The starting design was a 67-residue minibinder, and it settled into no confident pose on its target, a type II toxin-antitoxin system antitoxin SocA domain-containing protein from Pedobacter. Every structure and binding outcome described here was computed rather than measured.

Target sequence: MNQISKMAVHPKIPPFDYIVSKLKAWHSDLNPNNDADDLSKLKIMKLLFFVVAISSNRDQEGLLQTFDNFMALPYGHVESDIYANIDNSESYLFNDISLNLKPNSQPTDVDIELKDTIDNAINKLRLANQNLINYRAFDLVDISHKWQSWKTMYSLARKSGRYSMVIPKEMIMTELKTFVL

Starting design: MIPLEFLEVVLKFIVKKYKSGDLSKSMTIKSLKFLLDMVEKNVDTKNEDTKKFIKEIEKVKKEIEKD

Trial 1 made F13V in the binder's first helix, where the phenylalanine had no reliable contacts to assign. Predicted binding improved, and this became the current lead. V13 packed against target M153, V166 and P168, a hydrophobic patch that probably accommodated a compact side chain more easily than a ring.

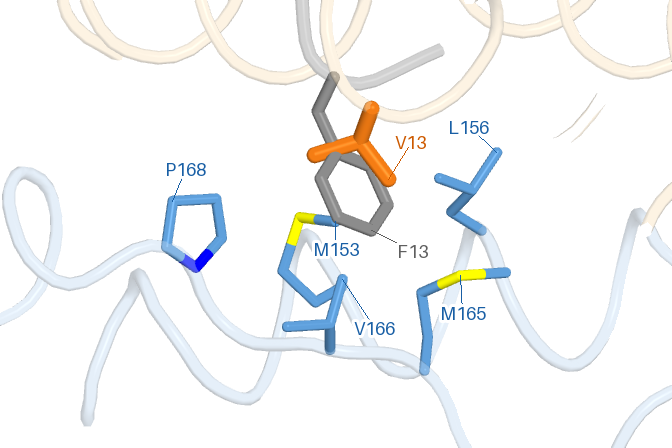
F13V beside target M153, V166 and P168, with the old side chain gray, the new one orange and target residues blue. These views use one predicted model apiece and draw its polar contacts as dashes; a bond that most other predictions lack is treated as absent in the text.

Trial 2 combined M1H, at the free N-terminus, with M27V in the second helix, where methionine lay against target S160. The pair improved predicted binding and was kept. H1 made no lasting contact, V27 still met S160, and binder L23 left target R162, so the contacts offered no clear explanation.

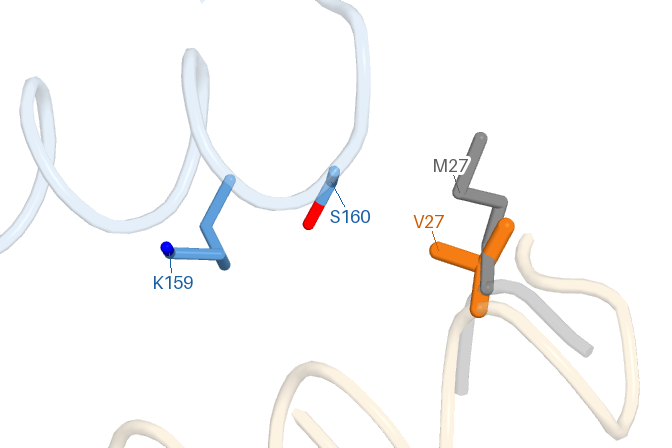
M27V near target K159 and S160.

Trial 3 introduced E5Q and K17Y in the first helix. E5 had formed a salt bridge with target R58, while K17 lay on target M165, close to the like charge of R162. Predicted binding improved greatly, and both were carried forward. Q5 only grazed target R58 and T174, but Y17 packed on R162, M165 and V166 and hydrogen-bonded to the V166 backbone. Binder L23 gained contacts with R162 and M165, though binder D22 lost its salt bridge to R162. Trading charge repulsion for a ring with a hydrogen-bonding tip plausibly helped, although the pair was not separated.

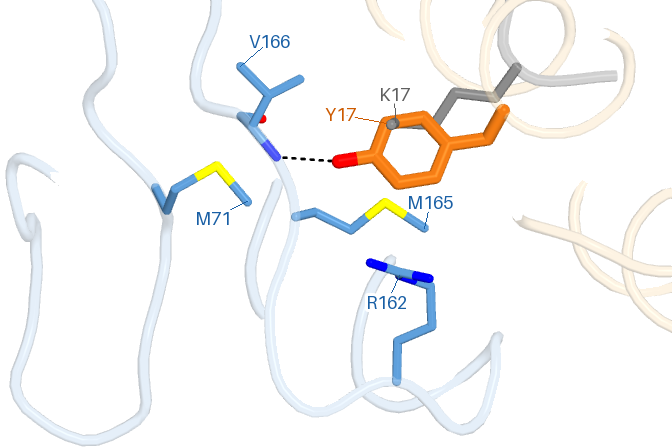
K17Y among target R162, M165 and V166.

Trial 4 paired L23F, in the loop resting on target R162 and M165, with F34R, where the second helix covered target S155, L156 and K159. Predicted binding was sharply reduced, so the current lead stayed. F23 contacted target L156, S160 and M165, and binder Y17 lost its hydrogen bond. R34 hydrogen-bonded to S155 but left L156 and brought positive charge beside K159, probably a poor exchange.

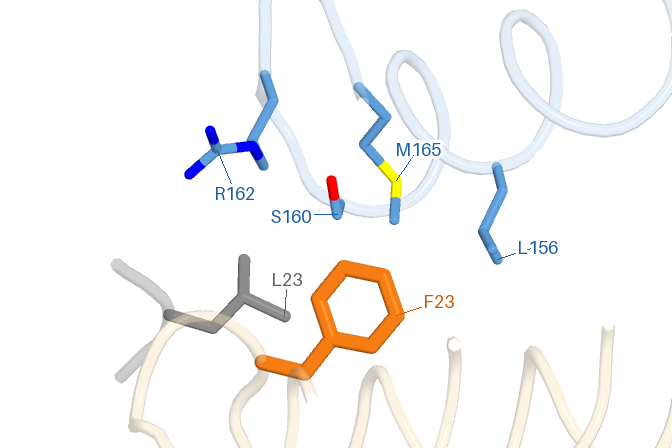
L23F with target L156, S160, R162 and M165.

In trial 5, V13F and F34T replaced the valine on target M153, V166 and P168 and the ring on target S155, L156 and K159. The result was a large reduction in predicted binding, and neither was kept. F13 missed M153, T34 missed S155, and binder Y17 came off target R162 and M165. Extra bulk at 13 may have displaced the first helix, while threonine covered less surface.

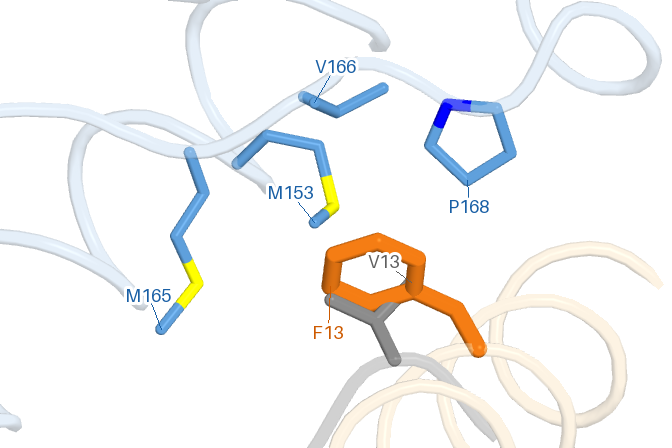
V13F against target M153, V166 and P168.

Trial 6 tried V13M and F34L at those same two hydrophobic contacts. These were also dropped, with predicted binding much reduced. M13 lacked the contact with target M153, and L34 touched target L156, K159 and S160 but not S155. Binder Y17 lost its hydrogen bond and its packing on target R162 and M165, suggesting that shape mattered as well as hydrophobicity.

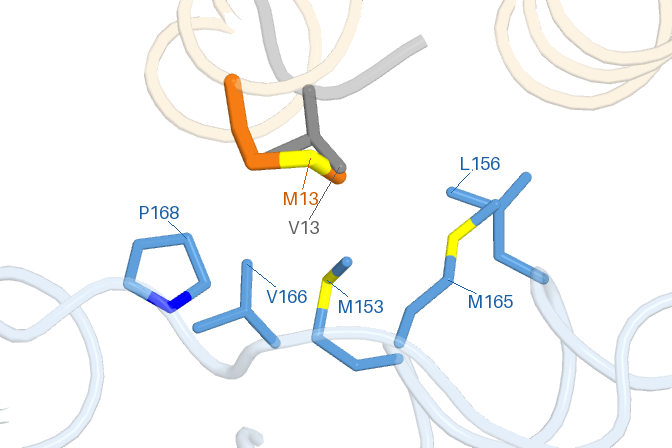
V13M near target M153, V166 and P168.

Trial 7 made Y17A and D22E. The tyrosine had spanned target R162, M165 and V166, and the loop aspartate had a backbone hydrogen bond to R162. Predicted binding was greatly reduced, and the current lead stood. E22 formed a salt bridge with R162, but A17 held no steady contact and binder L23 left M165. The new charge pair apparently could not make up for the missing ring.

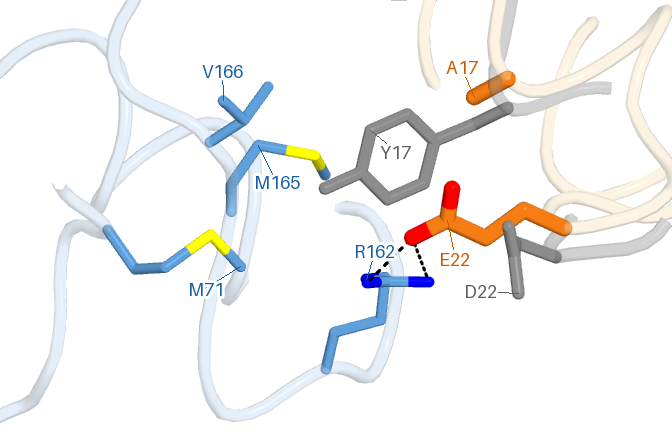
Y17A and D22E with target R162, M165 and V166.

Trial 8 turned to I2S and F6M. I2 had brushed target Q148 and T152, and F6, in the first helix, had packed on target Q148 and M171. The pair reduced predicted binding heavily and was set aside. S2 had no stable contact, M6 kept both partners and added target E175, and binder D22 lost its backbone hydrogen bond. Swapping a rigid ring for a flexible chain, or losing the isoleucine's hydrophobic surface, may have loosened this end.

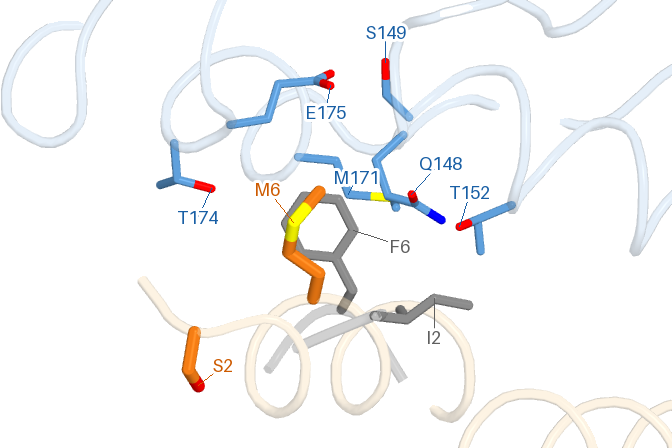
F6M and I2S near target Q148, T152, M171 and E175.

Trial 9 substituted two lightly engaged residues, with I2H near target Q148 and T152 and Q5D near target R58 and T174. Predicted binding was much reduced, and both were discarded. H2 now skimmed R58 and T174, and D5 made a salt bridge to R58. These contacts did not account for so large a loss.

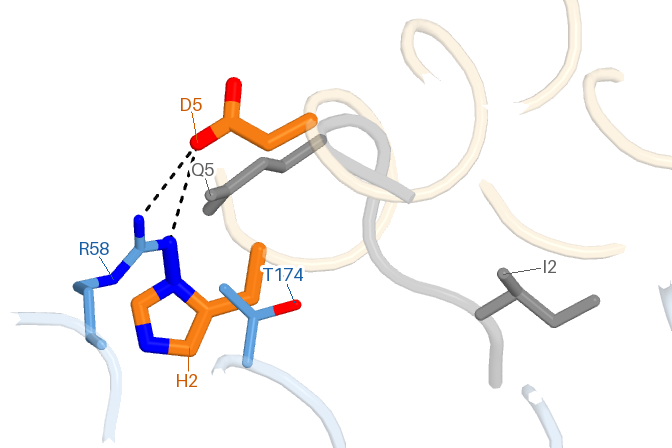
I2H and Q5D near target R58 and T174, with the old binder laid onto the new pose.

Trial 10 combined V10I, where valine lightly touched target T152, M153, L156 and M171, with Y17H at the ring on target R162, M165 and V166. Predicted binding was reduced by a wide margin, leaving the current lead in place. No confident pose remained to inspect. Histidine may have been too short to replace tyrosine, or isoleucine may have crowded the interface.

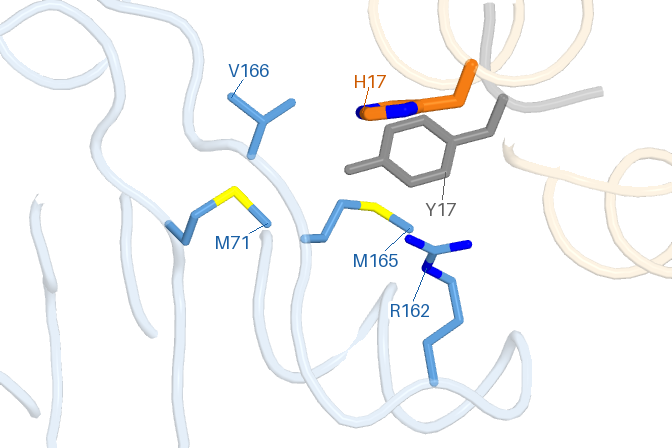
Y17H with target R162, M165 and V166.

Trial 11 made D22E, at the loop's backbone hydrogen bond to target R162, and K30Q, where the second helix grazed target K159. Predicted binding improved, making this the current lead. E22 kept the hydrogen bond and added a salt bridge to R162, while Q30 still only brushed K159. Glutamate's longer reach and the removal of a positive charge near K159 could both have contributed.

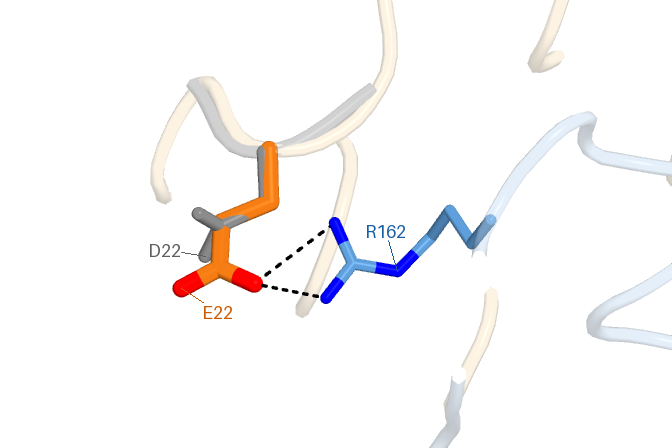
D22E beside target R162.

Trial 12 applied V13F and F34T to this background, again altering the contacts with target M153, V166 and P168 and with target S155, L156 and K159. A large reduction in predicted binding followed, and the pair was not adopted. F13 retained only P168, T34 lost S155, and binder Y17 lost its hydrogen bond and its packing on target R162 and M165. The loop's salt bridge evidently did not offset the poorer fit.

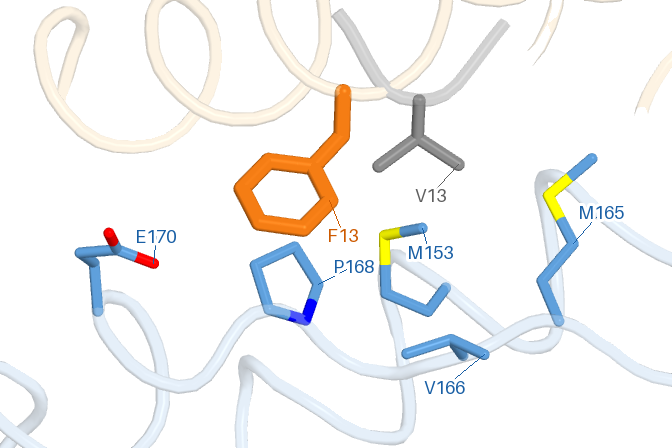
V13F near target M153, V166, P168 and E170.

Trial 13 made Y17G alone, removing the side chain that lay across target R162, M165 and V166. Predicted binding was strongly reduced, so the tyrosine stayed. G17 made no steady contact, and binder L23 lost target M165. This single substitution showed the importance of Y17, probably through its contacts, though glycine may also have weakened the helix.

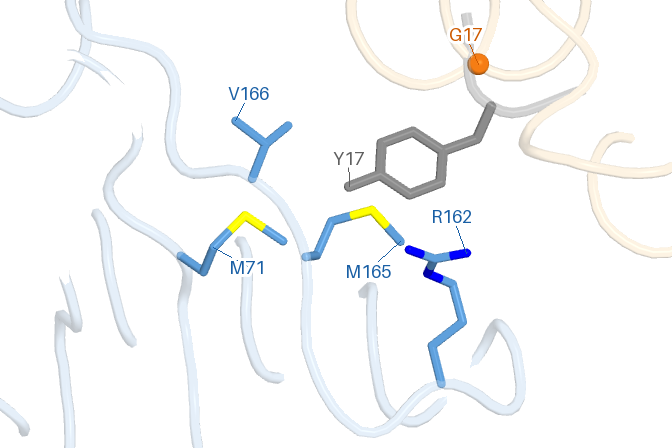
Y17G with target R162, M165 and V166.

Trial 14 introduced P3T and Q5P, at positions without steady target contacts in the current lead. The pair was rejected after a large reduction in predicted binding. Neither new residue engaged the target, so the contacts gave no reason. Proline at 5 might have disturbed the start of the first helix.

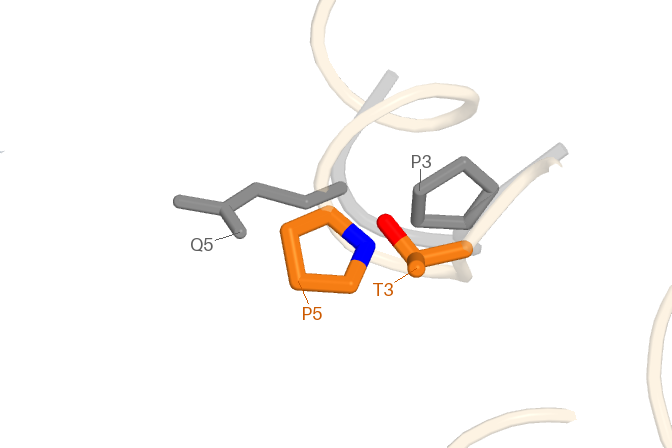
Q5P and P3T, with no target residue close enough to be drawn.

Trial 15 changed the loop with E22M and L23I. E22 had held target R162 by a salt bridge and a backbone hydrogen bond, and L23 had packed on target R162 and M165. Predicted binding was greatly reduced, and neither was retained. The pose shifted: M22 kept the hydrogen bond and touched M165, while I23 moved to target L156. Binder V9, V13 and I14 lost target P168, V166 and L156, respectively, suggesting that the loop helped position the first helix.

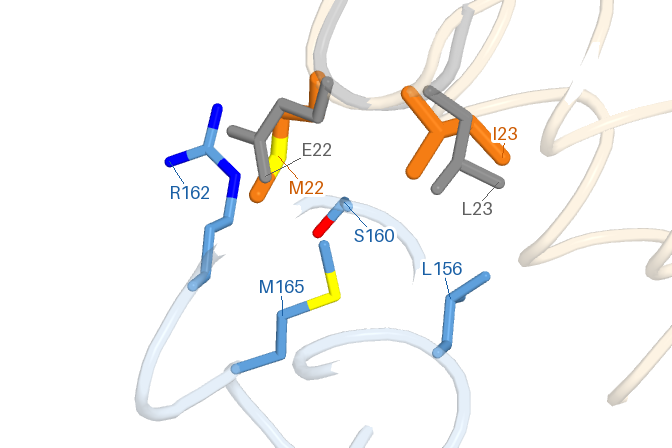
L23I and E22M near target L156, R162 and M165, with the old binder laid onto the new pose.

Trial 16 paired P3T, at a position free of steady contacts, with Y17G at the ring on target R162, M165 and V166. Predicted binding was again much reduced, and the current lead held. Neither new residue had a stable contact, binder V13 left V166, and binder L23 left R162 and M165. Losing the tyrosine was probably sufficient, as in trial 13.

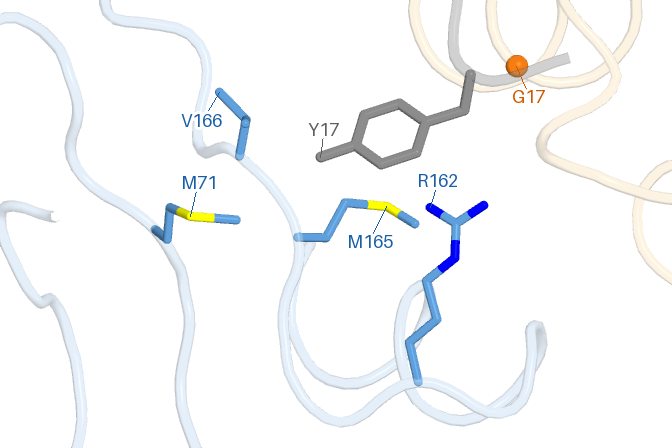
Y17G beside target R162, M165 and V166.

The best design was that of trial 11, carrying M1H, E5Q, F13V, K17Y, D22E, M27V and K30Q. It had a confident modelled interface, and its predicted binding was greatly improved over the start.

Final design: HIPLQFLEVVLKVIVKYYKSGELSKSVTIQSLKFLLDMVEKNVDTKNEDTKKFIKEIEKVKKEIEKD

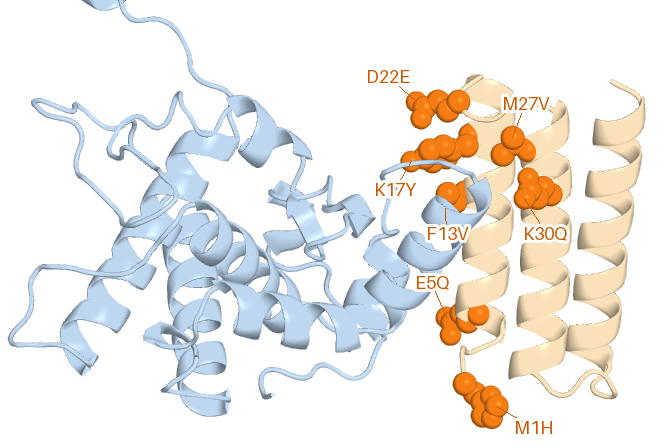
The final complex, with the target pale blue, the binder pale orange and side chains that differ from the start as orange spheres.

The predictions favored a first helix with a compact valine at 13 against target M153, V166 and P168, and a tyrosine at 17 that covered target R162 and M165 and hydrogen-bonded to the V166 backbone. Single substitutions supported both choices. Binder I2, F6, V9 and I14 extended the hydrophobic face over target Q148, M171, P168 and L156.

On evidence from paired substitutions, the predictions also favored glutamate at 22 and leucine at 23 around target R162, and phenylalanine at 34 across target S155, L156 and K159. Binder V27 and a hydrogen bond from binder S31 engaged target S160. The features to avoid, by these predictions, were bulk at 13, small residues at 17 and, less certainly, replacements for the rings at 6 and 34, proline at 5, and positive charge facing target K159 or R162.